The target was a DUF1353 domain-containing protein from a Lentisphaerota bacterium.

Target sequence: MATWKYLLDGDLEHWIADEAAPRFSNPWLMIERDGDGTRIRVRAGYAWDGCTGAPDLPGTRQASCLHDAVYQFAEAIGAASGWSVRAVLRWGDQLFRERMQADGAARPVVWLYFLAVRLFGYAFHAAVRRLRAWRNR

Starting binder sequence: QFDYDFETEEEMFAYVLEKATEFYEKNKNNSSSADPESDEFIEENYLEAKQFVLGLRRAYLRYKEKQQQ

Computed backbone of the complex, before any changes:
């Protein structure tokens, strides 16, 4: 298995009305202040498998991209922002929920998928890092 | 707990949505329980929530394994 399920063909952006965010920038992921809120951007060419270990229900695909990027770079985000990795993962989970809501995922689906990442965040973080190390060879 | 053999992706999606809805509404309607959308819900209902998520995940993974056979 040498290919990702999805590939961004353009930058994926999301804006949230909350300035409390771990500021970060690398070639793939940007988390920056934008007005009274925060803008998140994942660059075109970023690849991911959708909702790892769960079906890609309507409204969850792009949210899972944002979530994977935060989880992939969580240690780097923590180092750059001064946030603990735990706080970064929690922020990424909230971003995941907000994007699913914005994309019109059914309310019980948003709730269930948010519940899953809140319960198993460190396991998901470890899995994302291992999968990316393996596949990016 | 989730003993359903899906034949199509659409059946799997519908089942996941149905079970998520049932669990959400059960907890939403339980006045003794924290709001399912609250931060307190997970802390107060940790074991039940964990078992629900793991059970549904196991059903999904069984479906995926069958698709690979």

All structures and binding outcomes described here were predicted computationally, not measured.

The first candidate carried V53F, in the binder's second helix, and ranked lower than the starting design, which remained the baseline. V53 had nestled against target L115, A116 and F120. Phenylalanine kept these partners and reached target L112, but binder L54 came away from target F120, and binder P36 lost its backbone hydrogen bond to target W111. Despite new contacts from binder Y24 and E37, the ring probably disturbed a fit that suited valine.

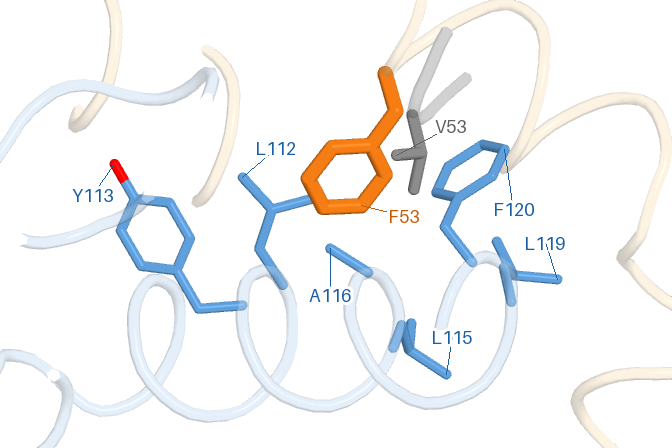
V53F beside target L112, L115, A116 and F120, with the old side chain in gray, the new one in orange and target residues in blue. In every panel, a dashed line is a polar contact in that particular model; the discussion ignores those that don't recur across predictions.

L56I, one turn further along, was predicted to be tolerated, with no real change in rank. Leucine had only grazed target L112, and isoleucine sat more fully against it. Exchanging these similar hydrophobic side chains brought no evident gain, so the baseline kept L56.

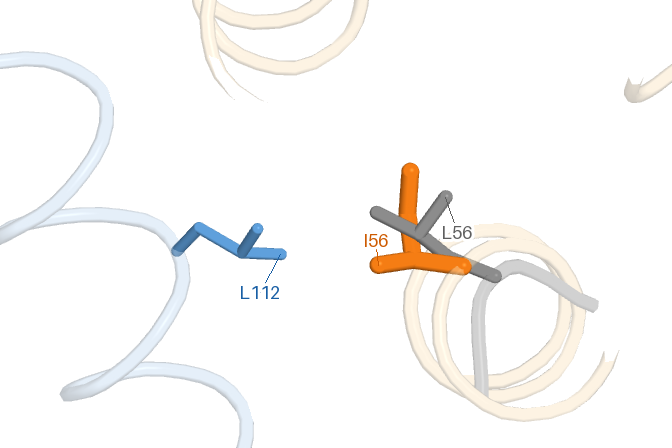
L56I next to target L112.

With F13V in the first helix, the modelled interaction got weaker. The phenylalanine ring had covered P55, L57 and P58 in a target loop, whereas valine reached only L57. Prolines make good partners for an aromatic face, and losing them apparently outweighed a new salt bridge between binder D39 and target R118. F13 stayed.

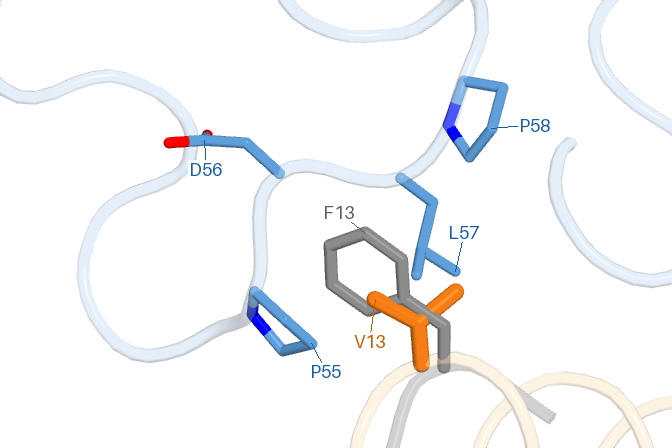
F13V against the target loop residues P55, D56, L57 and P58.

E37A, in the loop between the binder's helices, ranked far lower and was dropped. The glutamate had made only glancing contact with target R97, R107 and W111, yet with alanine the binder could not be placed reliably. Such light contacts do not readily explain so large an effect, though the position may need a side chain big enough to reach this patch.

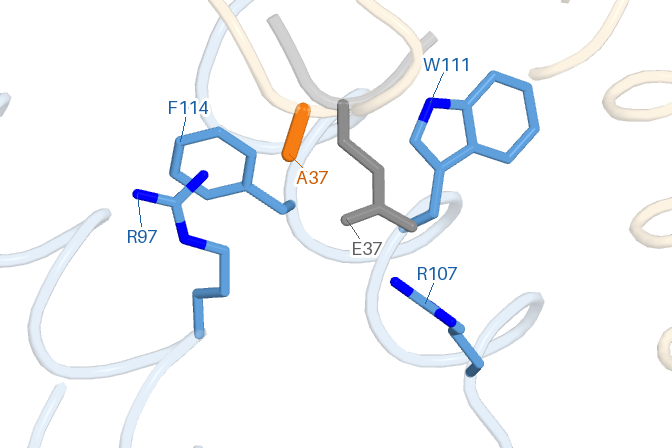
E37A laid onto the earlier design's pose, near target R97, R107, W111 and F114.

The substitution Y46R, in the second helix, was predicted to be advantageous and became the baseline. Arginine lay against target L119 as tyrosine had, and binder K50 now touched that leucine too. The nonpolar stem of an arginine can cover a leucine while its charged tip stays in water, which may suit this spot, although the contacts changed little.

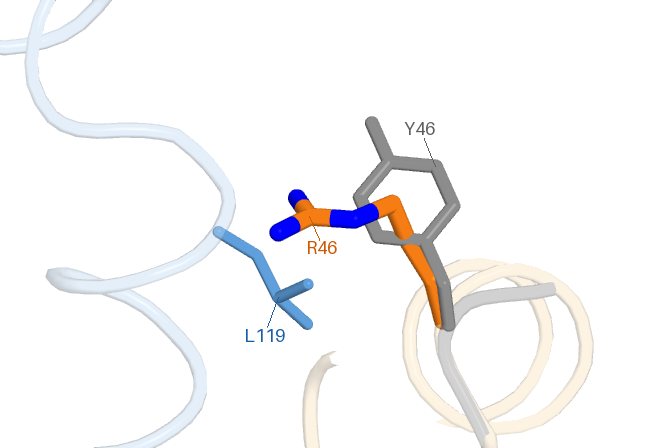
Y46R beside target L119.

D39N, near the start of the second helix, was predicted to be severely damaging and was not kept. Aspartate had formed a salt bridge with target R90. Asparagine has nearly the same shape but no charge, and the candidate had no dependable binding position. This pointed to the negative charge itself as an anchor.

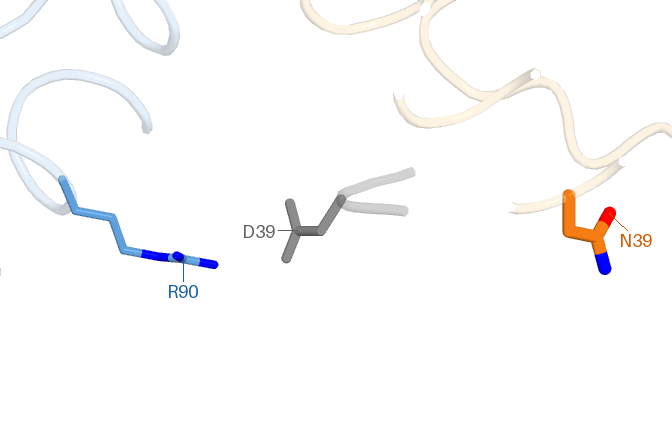
D39N laid onto the earlier design's pose, facing target R90.

The next candidate combined Y24L, D39Y and I42S, and ranked far below the baseline. In the first helix, leucine 24 touched target P108 and W111 but could not make the tyrosine's hydrogen bond to target R107. Tyrosine 39 gave up the salt bridge to target R90, and serine 42 lost the isoleucine's hold on target L115 and R118, with neither finding a lasting partner. The hydrogen bond from binder P36 to target W111 also disappeared. Losing the charge at 39 was a plausible contributor, given D39N, but the effects could not be separated. All three were discarded.

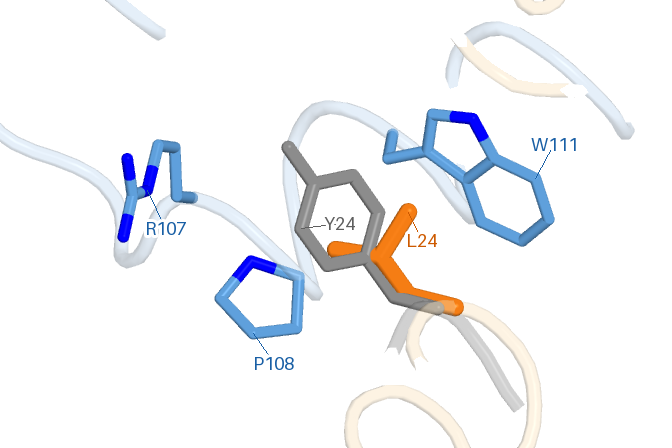
Y24L with target R107, P108 and W111.

When M12F, F23L and R46K were made together, the modelled interaction got much weaker, and the baseline stood. Binder M12 had rested on target P55, F23 on target W111 and R46 on target L119. Each replacement was fairly conservative, but they were spread across the interface and the combination yielded no trustworthy complex. No single substitution could be blamed.

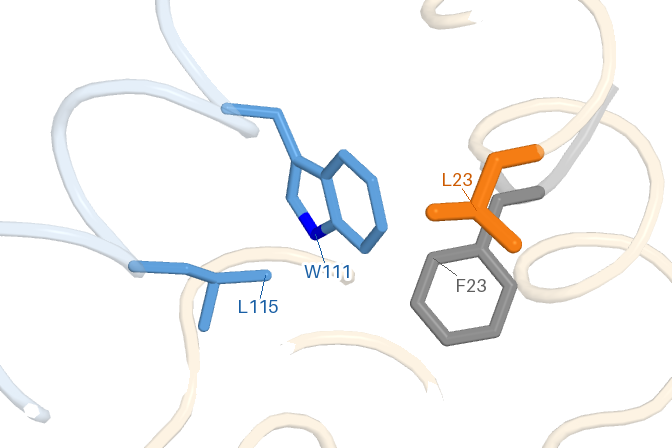
F23L near target W111 and L115.

D39K ranked far lower and was set aside. It put a positive charge where aspartate had paired with target R90, presumably turning attraction into repulsion, and the binder's placement became uncertain. Neutral, aromatic and positive replacements had now all appeared in much weaker candidates, consistent with a need for an acid here.

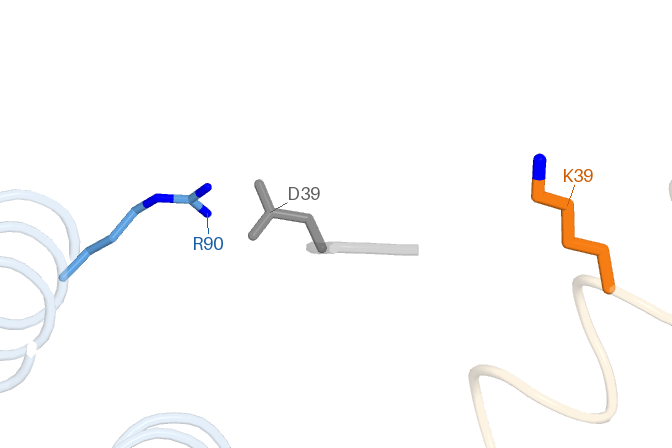
D39K laid onto the earlier design's pose, opposite target R90.

E37T was predicted to be strongly damaging, so the glutamate stayed. In the current baseline, E37 formed a salt bridge with target R107. Threonine traded this for contact with target W111 and F114, while binder F41 slipped off target L115. Like alanine, threonine may have been too short to span this patch as far as its arginines.

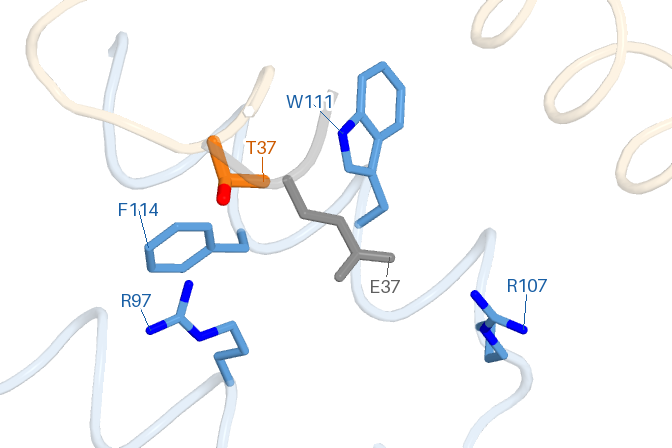
E37T among target R97, R107, W111 and F114.

The candidate with M12W, in the first helix, also ranked far lower and was rejected. Methionine had lain on target P55, but tryptophan settled against target L57 and L112 instead. Binder A20 moved from target L112 to W111, binder T21 left target P108, and binder F41 left target L115. The bulky indole seemed to displace the first helix, at a cost that the new contacts did not repay.

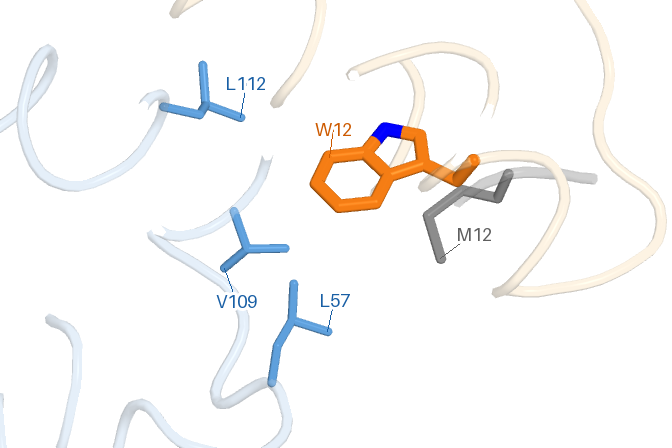
M12W with the old binder laid onto the new pose, near target L57, V109 and L112.

F23M made the modelled interaction weaker and was not carried forward. Methionine still touched target W111, and binder Y24 and N27 gained contacts with target P108 and W111, respectively. However, binder E37 lost its salt bridge to target R107, and binder V53 and L56 drew away from target L115 and L112. The cost may have come from these wider shifts, since position 23 kept its partner.

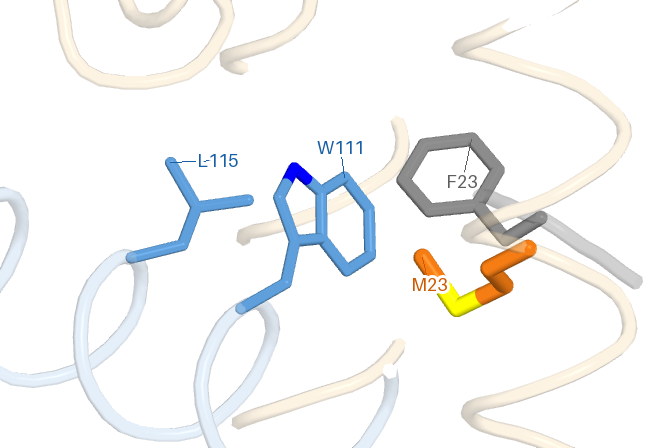
F23M beside target W111 and L115.

R57E, late in the binder's second helix, ranked far below the baseline and was dropped. Both side chains only brushed target G53, so direct contacts did little to explain the result. Elsewhere, binder D39 gained a salt bridge to target R118 and binder F41 lost target L115. One possibility is that glutamate sat poorly near the backbone carbonyls of the target loop, to which arginine can donate hydrogen bonds.

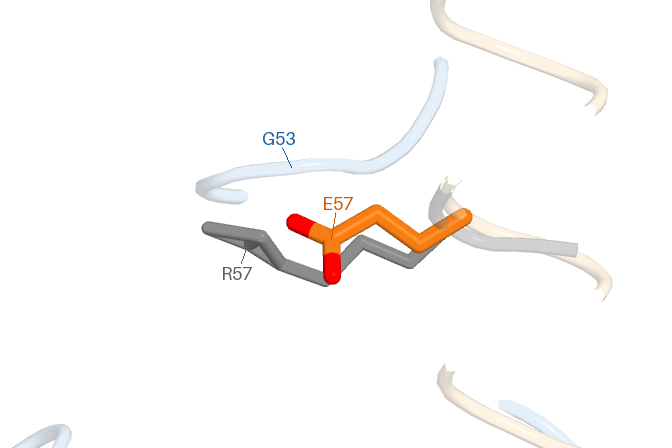
R57E near target G53.

With V53A, the modelled interaction got much weaker, and valine was retained. Trimming the side chain that had met target L115, A116 and F120 left no convincing bound arrangement. Together with V53F, this suggested a size-selective hydrophobic site that alanine underfilled and phenylalanine crowded.

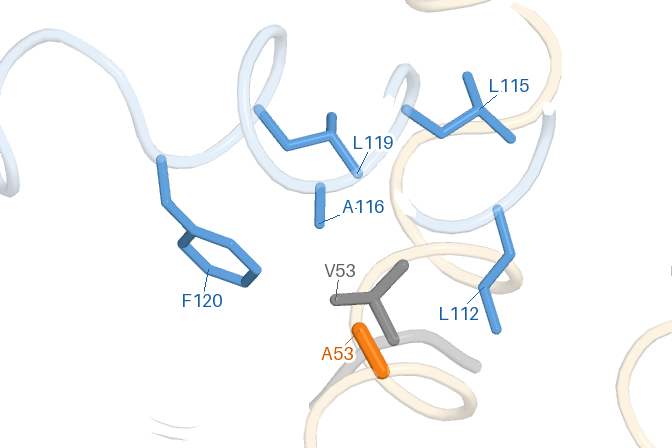
V53A facing target L112, L115, A116, L119 and F120.

A20I, in the middle of the first helix, was predicted to be tolerated and left the rank about level. Isoleucine met the same target residues as alanine, P108 and L112. Binder V16, F23 and Y24 gained contacts, but binder F41 and V53 lost target L115, and the salt bridge from binder E37 to target R107 broke. Gains and losses appeared to cancel, and the baseline kept A20.

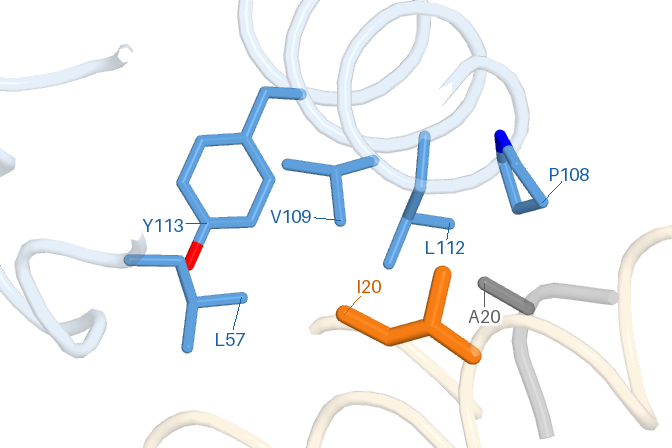
A20I among target L57, P108, V109, L112 and Y113.

The F23K candidate ranked higher and became the baseline. Lysine kept the contact with target W111, while binder F52 joined it there, binder V16 reached target P55 and binder Y24 reached target P108. A lysine can lay its carbon chain along an indole ring and offer its positive charge to the aromatic face. That could explain why it outperformed both phenylalanine and the similarly flexible but uncharged methionine, though this remained an inference.

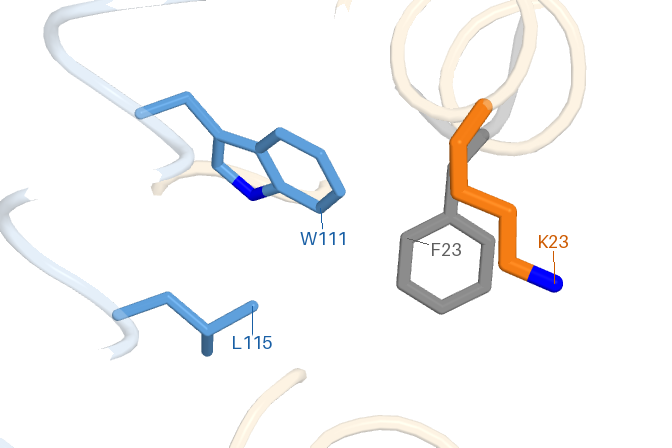
F23K alongside target W111 and L115.

L17I, E37F and K50R were introduced together and were predicted to be advantageous, so all three entered the baseline. In the first helix, position 17 remained marginal, skimming target L57 and V109 instead of A106 and V109. In the second, arginine 50 covered target L119 and F120 as lysine had.

The largest change in contacts was at binder position 37. Glutamate had only skirted target R97, R107 and W111 in the preceding baseline, whereas phenylalanine pressed against these and target V110 and F114. An aromatic ring suits such a mixture of hydrophobic and arginine side chains, and its reach fitted the poor showing of alanine and threonine. Binder D39 also gained a salt bridge to target R118, although binder V16 loosened from target P55 and L57, and binder Y60 lost a hydrogen bond to the backbone of target A54. E37F was a plausible source of the gain, but it was never tested alone.

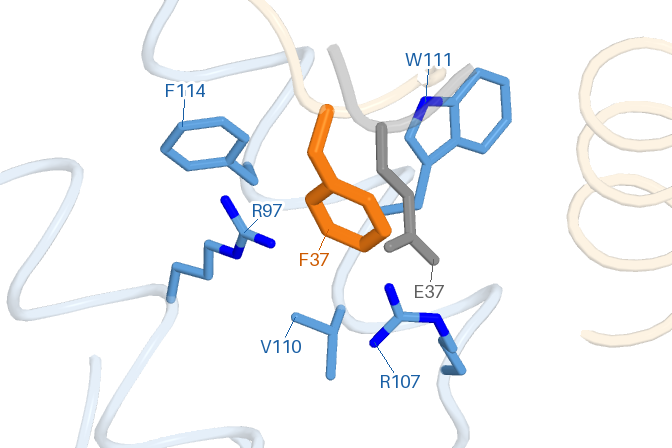
E37F surrounded by target R97, R107, V110, W111 and F114.

V16T, in the first helix, left the modelled interaction essentially unchanged and was not adopted. Valine had been only loosely in touch with target P55, L57 and L112, and threonine rested on target L57. The similar branched shape probably let this lightly engaged position accept a hydroxyl group.

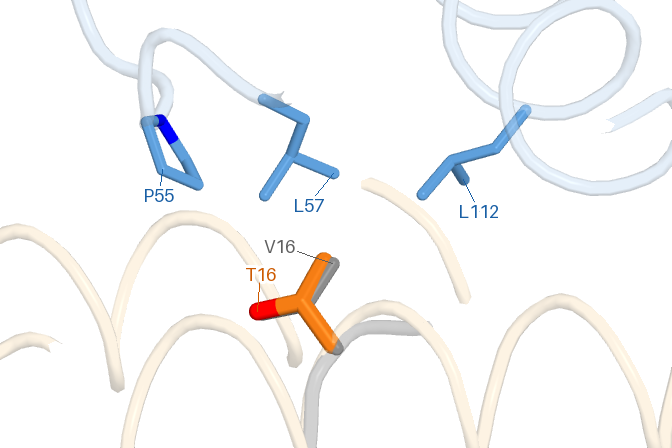
V16T near target P55, L57 and L112.

A candidate with V16A, A49R and F52I ranked far lower, and the baseline was kept. Alanine 16 had no consistent contact with the target. In the second helix, arginine 49 still met target L115, but brought a long, charged side chain to a spot that alanine had filled. Isoleucine 52 barely reached target W111 and L112, which phenylalanine had covered. The binder shifted on the target, perhaps through both crowding and lost hydrophobic contact, but the individual contributions were unresolved.

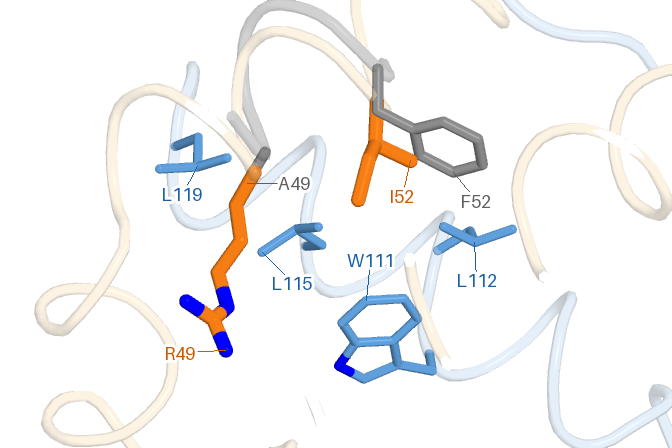
A49R and F52I with target W111, L112, L115 and L119.

The best design overall carried L17I, F23K, E37F, Y46R and K50R. It ranked far higher than the starting design, and its interface was predicted with confidence.

Final binder sequence: QFDYDFETEEEMFAYVIEKATEKYEKNKNNSSSADPFSDEFIEENRLEARQFVLGLRRAYLRYKEKQQQ

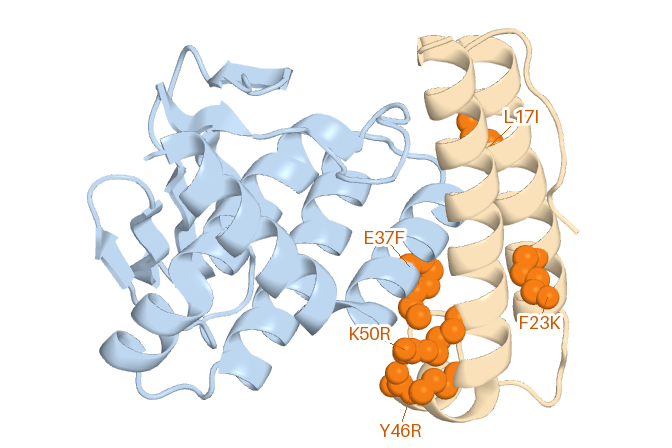
The whole final complex, with the target in pale blue, the binder in pale orange and side chains that differ from the start as orange spheres.

The predictions favored a binder that covered the target's hydrophobic helical face, from P108 to F120, with well-sized side chains. Valine at binder position 53 suited target L115, A116 and F120, supported by binder I42, A49, F52, L54 and L56 along that face. Around target W111, the favored arrangement had lysine at binder position 23, a backbone hydrogen bond from P36, and Y24 also bonding to target R107. Position 37 seemed to need reach, with phenylalanine present in the best design. On the target loop from G53 to P58, the predictions favored binder M12, an aromatic ring at 13 and arginine at 57, with Y60 alongside.

They also favored an acid at binder position 39, facing target R90 and R118, and arginine at 46 against target L119, where R50 lay as well. Positions 16, 20 and 56 accepted modest changes without benefit. The changes to avoid, on these predictions, were removing or reversing the charge at 39, making 57 acidic, putting short side chains at 13 or 37, using tryptophan at 12 or methionine at 23, and making 53 much larger or smaller.